# Substitutions in a nanobody designed against 2-hydroxymuconate tautomerase

The target is a bacterial 2-hydroxymuconate tautomerase. The site addressed by the binder, a 122-residue nanobody, is formed mainly by helices and loops.

Target sequence: MPVIICECKVGIEASVKAELASEFTKAIREIILSPLDLISVVFHESTSENTYRSGEPTSETLLFCHIRDGRSDGAILSLAKKVSLIWSTSTGQPEDEVEVLVTQYPAKFVVRDGERLPEAPRV

Starting nanobody sequence: EVQLVESGGGLVQPGGSLRLSCAASGFTFSYAIMSWVRQAPGKGLEWIGEIDTKGATYYNPSLKSLVTISRDNSKNTLYLQMNSLRAEDTATYYCTALVPSDSYYYIAKEYWGQGTTVTVSS

This is the structural model for those sequences.
Amino acid sequence: MPVIICECKVGIEASVKAELASEFTKAIREIILSPLDLISVVFHESTSENTYRSGEPTSETLLFCHIRDGRSDGAILSLAKKVSLIWSTSTGQPEDEVEVLVTQYPAKFVVRDGERLPEAPRV
Amino acid sequence: EVQLVESGGGLVQPGGSLRLSCAASGFTFSYAIMSWVRQAPGKGLEWIGEIDTKGATYYNPSLKSLVTISRDNSKNTLYLQMNSLRAEDTATYYCTALVPSDSYYYIAKEYWGQGTTVTVSS
Repeated sequence: MPVIICECKVGIEASVKAELASEFTKAIREIILSPLDLISVVFHESTSENTYRSGEPTSETLLFCHIRDGRSDGAILSLAKKVSLIWSTSTGQPEDEVEVLVTQYPAKFVVRDGERLPEAPRV
Repeated sequence: EVQLVESGGGLVQPGGSLRLSCAASGFTFSYAIMSWVRQAPGKGLEWIGEIDTKGATYYNPSLKSLVTISRDNSKNTLYLQMNSLRAEDTATYYCTALVPSDSYYYIAKEYWGQGTTVTVSS
């Protein structure tokens, strides 16, 4: 952790996913100082009937950033804005069709290799 | 101006121990992720490990049992303790800093020292 989960539409080329994963990883490293080996990116592609906004089917993308708590509001906002821009730049989807959410977790509730994660570096 | 100055390199016998230091200036040391990287002659860069602002350490798995990274924020100094040194540990050792920006975009910058040379030879 961090983990970015992308709820998006089918049709993204494997090379574009690789670019997204690379750019998201770089943004997380540079903005919230996470170790590279803790950063995950996941793609959940779905067909058009599986996403709704205002009660209607939509092609909008929802990007969920799961991070440890302890970073400043400014760093979190910067990350969310950067994630939206990276998605738009790499896929061509306009940012008014992209929504980014950031969820924070106490480090003690994140387990890897049987151990709790240490507290996140402050930013 | 950001400066990272490594010291403590030199000649050491196989099986020996050595502690390298990195003196930092020109930024708030306690806010940076500090790392060690080495380069053996004729080889590429090898990441050794890092220590974050809260003292959490992360190591290259192949080196984890041989090295210990620590920091002293009161002295603006990063340390690398190396034990049971072998000829293959002969390298130039670099200190690096990933320094948070207080600028509009919160994008950290990476800085490198000039390196200190360790030679492991009988």

Numbering is sequential along each chain and follows no antibody scheme. The target site includes helical Arg29, Glu30, Leu38, Gly74, Ala75 and Ser78, loop residues Leu33 and Pro35, and the C-terminal stretch from Pro118 to Val123. All structures and binding effects here are model predictions and may differ from what experiments would show.

Each trial makes one substitution in the running best, which is initially the starting nanobody.

## E50D

Binder Glu50, in CDR2, forms a salt bridge with target Arg29. With aspartate in its place, the predicted verdict is an impaired binder. The variant has no reliable binding pose. Aspartate keeps the charge but is one methylene shorter, which suggests that reaching Arg29 takes the full length of glutamate.

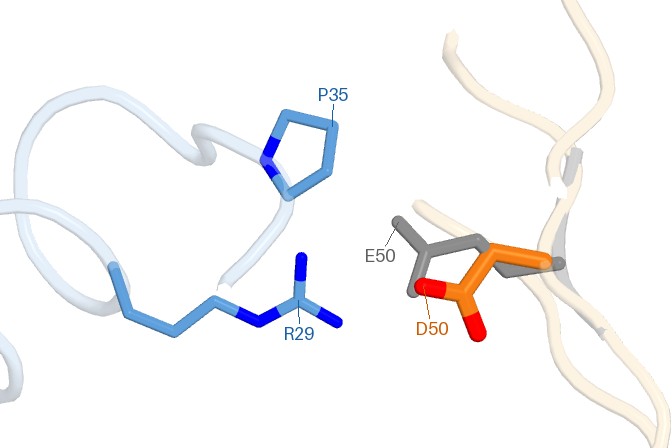
E50D, overlaid on the earlier pose, with the old side chain in gray, the new one in orange and target Arg29 and Pro35 in blue. Dashes in these pictures mark polar contacts in a single prediction; only those that persist from model to model count as bonds in the text.

## E50Y

The same partner of target Arg29, binder Glu50, is changed to tyrosine. The computed outcome for binding is a decline. No dependable complex emerges. Tyrosine has length but is neutral and bulky, so the position probably needs negative charge as well as reach.

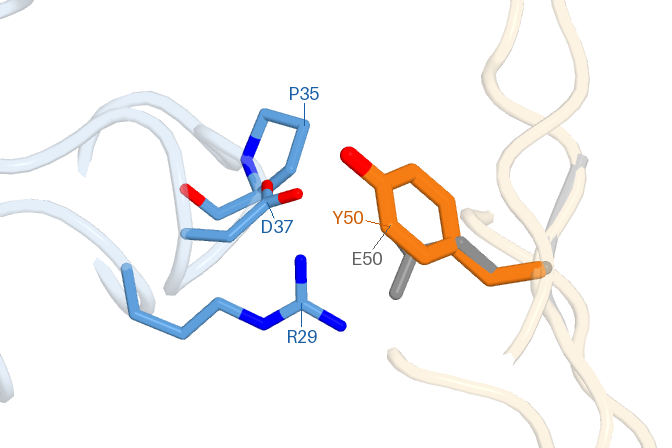
E50Y, overlaid on the earlier pose, with target Arg29, Pro35 and Asp37.

## D52N

Binder Asp52, in CDR2, rests against target Pro121. D52N is predicted to render the nanobody less potent at binding than the running best. Its placement on the target becomes uncertain. Asparagine is nearly the same size, so the carboxylate may matter, although the proline contact does not explain why.

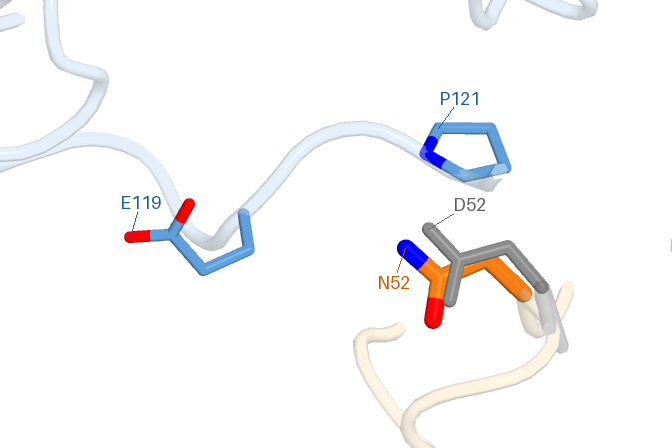
D52N with target Glu119 and Pro121.

## A108K

Lysine replaces binder Ala108, a CDR3 residue that lies against target Glu30 and shares a backbone-to-backbone hydrogen bond with it. The modelled verdict is a weaker binder, with no well-defined pose. Although lysine could in principle pair with glutamate, the close approach of the two backbones may leave too little room for it.

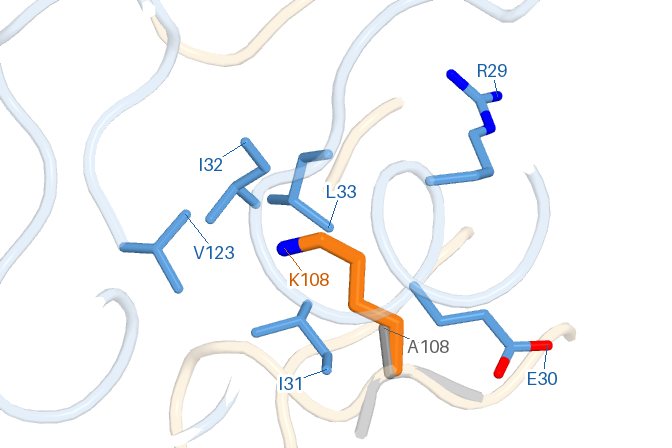
A108K, superposed on the earlier pose, with target Arg29, Glu30, Ile31, Ile32, Leu33 and Val123.

## Y106L

Binder Tyr106, in CDR3, covers target Gly74, Ala75 and Ser78. When it becomes leucine, predicted binding declines. The variant cannot be placed with confidence. These small target residues likely present a shallow helical surface that a flat ring covers better than a branched aliphatic group.

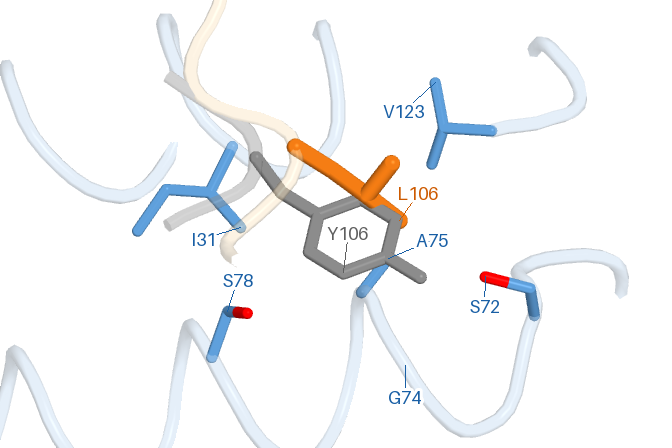
Y106L with target Ile31, Ser72, Gly74, Ala75, Ser78 and Val123.

## D52I

Isoleucine takes the place of binder Asp52 beside target Pro121. The substitution is expected to make binding less potent, and it leaves the arrangement of the complex unclear. Since both an amide and a hydrophobic group fall short, aspartate may help to shape CDR2, though the target contacts do not establish this.

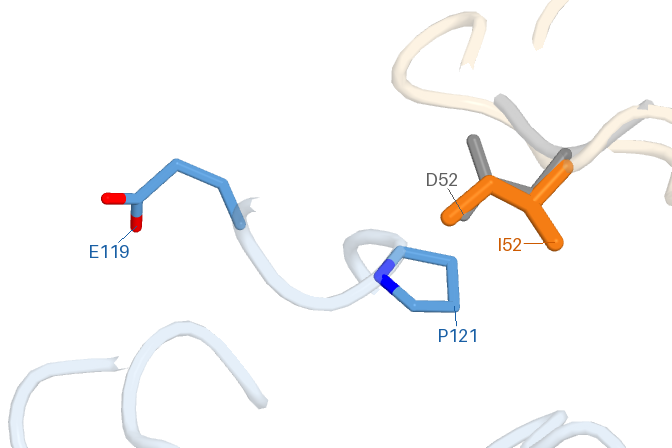
D52I, laid onto the earlier pose, with target Glu119 and Pro121.

## L98Y

Binder Leu98, in CDR3, sits against target Arg29 and Leu33. For the tyrosine variant, the computed verdict is an impaired binder. No trustworthy pose is obtained. A larger ring with a polar tip plausibly crowds a space that leucine already fills.

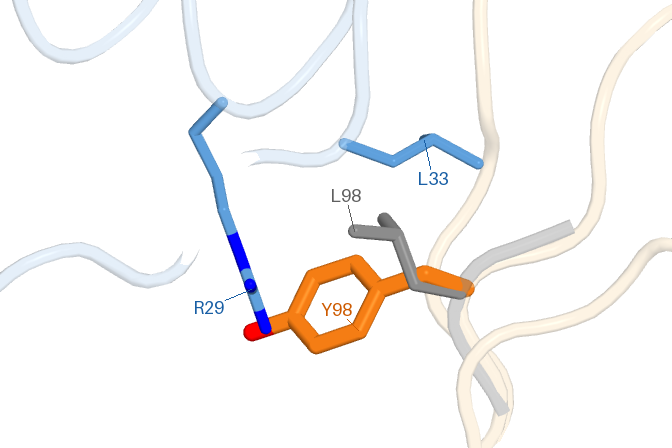
L98Y, overlaid on the earlier pose, with target Arg29 and Leu33.

## Y58D

Binder Tyr58, which contacts target Pro35 and Leu38 from CDR2, is changed to aspartate. The predicted outcome is a drop in binding. The nanobody has no settled position on the target, probably because a short, charged group cannot replace a ring against two nonpolar side chains.

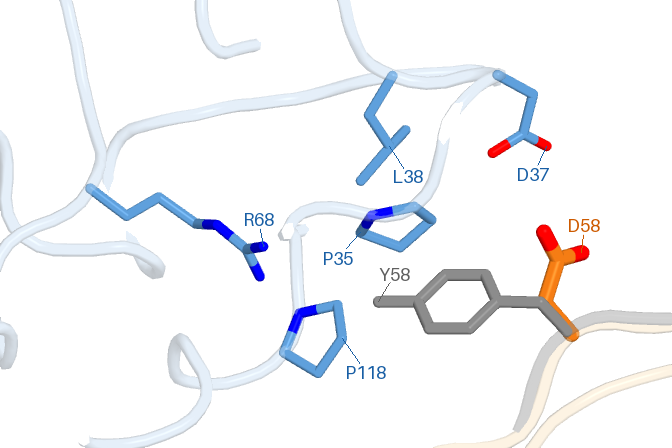
Y58D, superposed on the earlier pose, with target Pro35, Asp37, Leu38, Arg68 and Pro118.

## Y104E

Binder Tyr104, in CDR3, makes no persistent contact with the target. Y104E is predicted to render the nanobody more potent at binding, and the variant becomes the running best.

Glu104 also lacks a regular partner, but contacts appear elsewhere: binder Glu50 meets target Pro35, and binder Lys54 forms a salt bridge with target Glu119. The benefit may be indirect, through loop conformation or overall charge, since no contact at position 104 accounts for it.

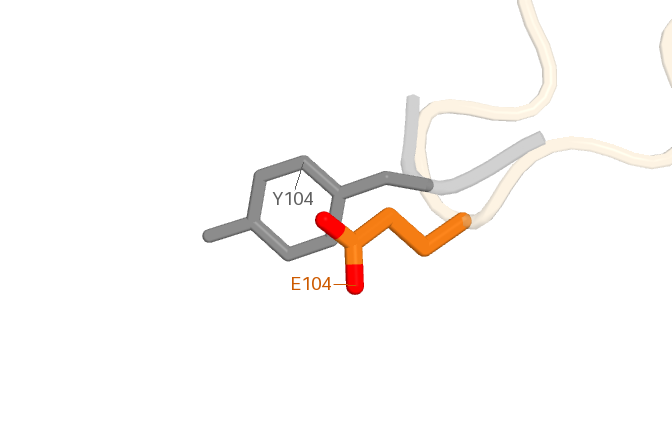
Y104E, with no target residue near enough to be drawn.

## Y58R

In the running best, binder Tyr58 touches target Pro35, Leu38 and Pro118. With arginine here, the modelled verdict is a poorer binder.

Arg58 keeps the contacts with Pro35 and Leu38 and adds a salt bridge to target Asp37. However, it loses Pro118, and binder Glu50 no longer touches target Pro35. Together with Y58D, this suggests that aromatic packing is worth more here than a charge of either sign.

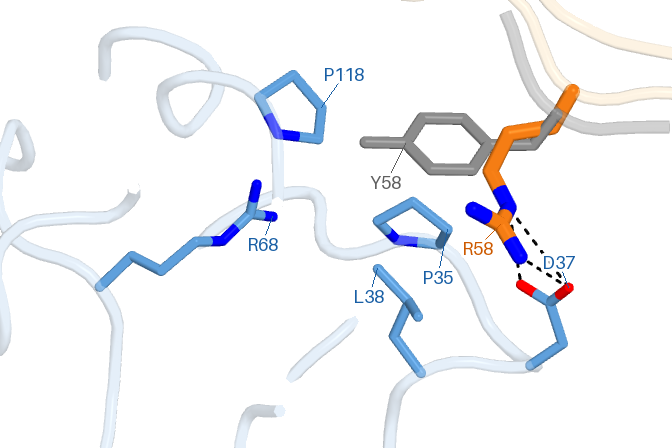
Y58R with target Pro35, Asp37, Leu38, Arg68 and Pro118.

## Y106D

Binder Tyr106, still lying over target Gly74, Ala75 and Ser78, is changed to aspartate. The computed outcome is a large decline in binding, without a reliable pose. Like leucine, aspartate removes the ring, and it probably adds the cost of burying a charge on an uncharged patch.

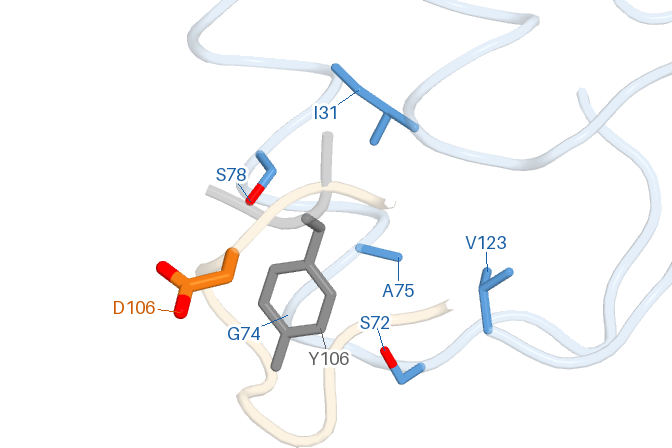
Y106D with target Ile31, Ser72, Gly74, Ala75, Ser78 and Val123.

## L98I

Isoleucine replaces binder Leu98 against target Arg29 and Leu33. L98I is predicted to make the nanobody far less potent at binding than the running best. No convincing complex results. Isoleucine has the same volume but branches nearer the backbone, so this trial and L98Y both point to a need for leucine's particular shape.

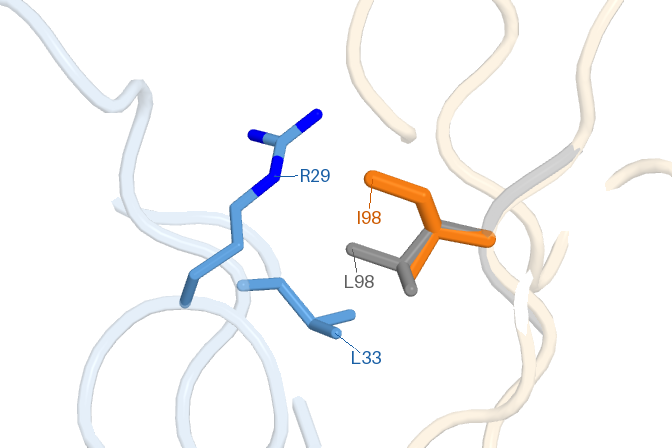
L98I, laid onto the earlier pose, with target Arg29 and Leu33.

## K54W

Binder Lys54, in CDR2, forms a salt bridge with target Glu119 and a hydrogen bond to the backbone of target Ala120. For the tryptophan variant, the predicted verdict is an improved binder, and K54W is carried forward with Y104E.

Trp54 gives up the salt bridge and lies against Glu119 instead. Exposed ion pairs often contribute little because water competes for both charges, so the broad indole may gain more by covering the target's C-terminal loop.

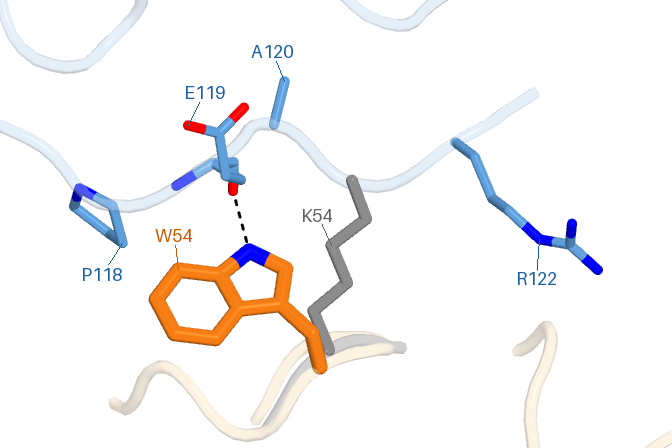
K54W with target Pro118, Glu119, Ala120 and Arg122.

## I33R

Binder Ile33, in CDR1, contacts both Leu33 and Pro121 of the target. On changing it to arginine, modelled binding falls steeply. The variant's pose is unresolved. Isoleucine appears to link two nonpolar parts of the site, where a long, charged side chain would be hard to accommodate.

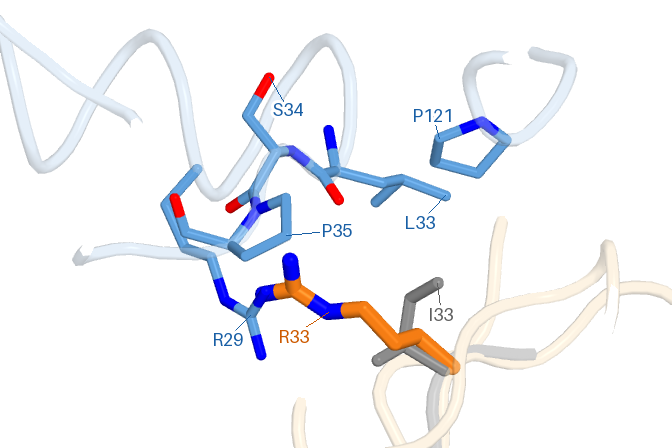
I33R, overlaid on the earlier pose, with target Arg29, Leu33, Ser34, Pro35 and Pro121.

## W54A

Binder Trp54, which rests on target Glu119, is shortened to alanine. W54A is expected to render binding less potent, so tryptophan stays. Ala54 has no lasting contact with the target, supporting the inference that the indole contributes through its own packing.

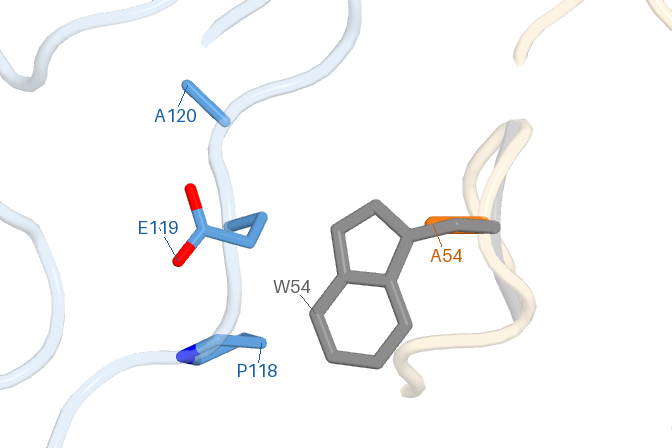
W54A with target Pro118, Glu119 and Ala120.

## Y105S

Binder Tyr105, in CDR3, hydrogen-bonds through its backbone to target Ser78. With serine here, the computed verdict is a stronger binder, and Y105S joins the running best.

Ser105 keeps the same bond, which needs no ring. A small polar side chain may suit the loop or its exposure to water better, but the unchanged contact leaves the cause open.

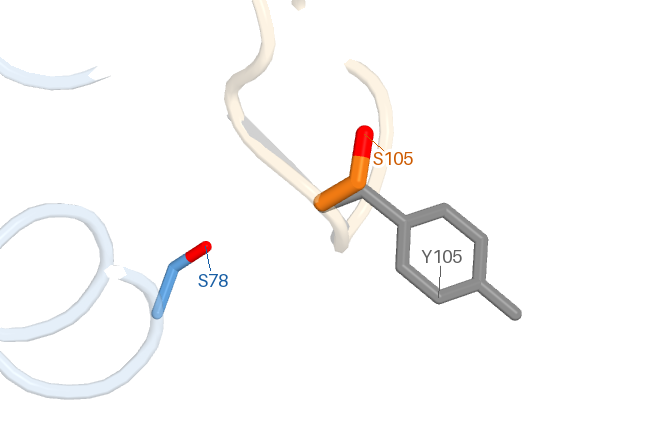
Y105S with target Ser78.

## I107R

Binder Ile107, which leans on target Glu30 from CDR3, is changed to arginine. The predicted outcome is a large loss of binding. Instead of pairing with Glu30, Arg107 lies close to the like charge of target Lys82. Repulsion and the lost packing probably both contribute.

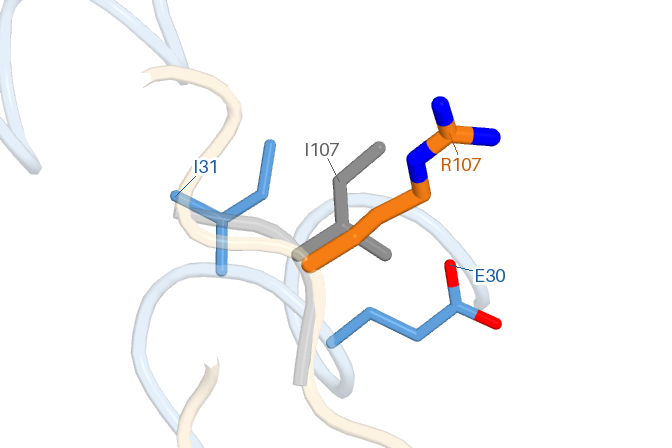
I107R with target Glu30 and Ile31.

## K54W/Y104E/Y105S

The best design overall carries K54W/Y104E/Y105S. It is predicted to bind far better than the starting nanobody, and its interface is modelled with confidence. In this complex, binder Trp54 lies against target Glu119 and Arg122 and hydrogen-bonds to the backbone of target Ala120.

Final nanobody sequence: EVQLVESGGGLVQPGGSLRLSCAASGFTFSYAIMSWVRQAPGKGLEWIGEIDTWGATYYNPSLKSLVTISRDNSKNTLYLQMNSLRAEDTATYYCTALVPSDSESYIAKEYWGQGTTVTVSS

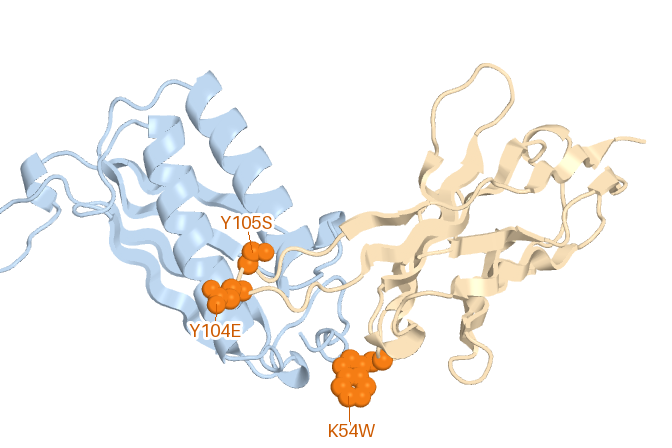
The final complex, with the target in pale blue, the binder in pale orange and the side chains changed by K54W/Y104E/Y105S as orange spheres.

## What the predictions favor at this site

The predictions favor closely fitted nonpolar and aromatic side chains around a salt bridge from binder Glu50 to target Arg29, which appears to need both the charge and the length of glutamate. Binder Ile33 and Leu98 share target Leu33 and also reach target Pro121 and Arg29, respectively. Aromatic rings are preferred at binder Tyr58 over target Pro35 and Leu38, at binder Tyr106 over the target helix from Gly74 to Ser78, and at binder Trp54 along the target's C-terminal loop.

In CDR3, binder Ile107 and a compact Ala108 suit the surface around target Glu30. Glutamate at binder position 104 and serine at 105 are favored over tyrosine, apparently for indirect reasons. Binder Asp52 is preferred to asparagine or isoleucine, although it has no persistent target contact in the final complex.

The predictions argue against placing charges at binder positions 33, 58, 106 and 107, putting lysine at 108, exchanging the ring for a smaller aliphatic group at 54 or 106, or enlarging Leu98. A nearby acidic residue on the target is not enough to justify a basic one on the binder, and even substitutions as conservative as E50D and L98I are expected to weaken binding.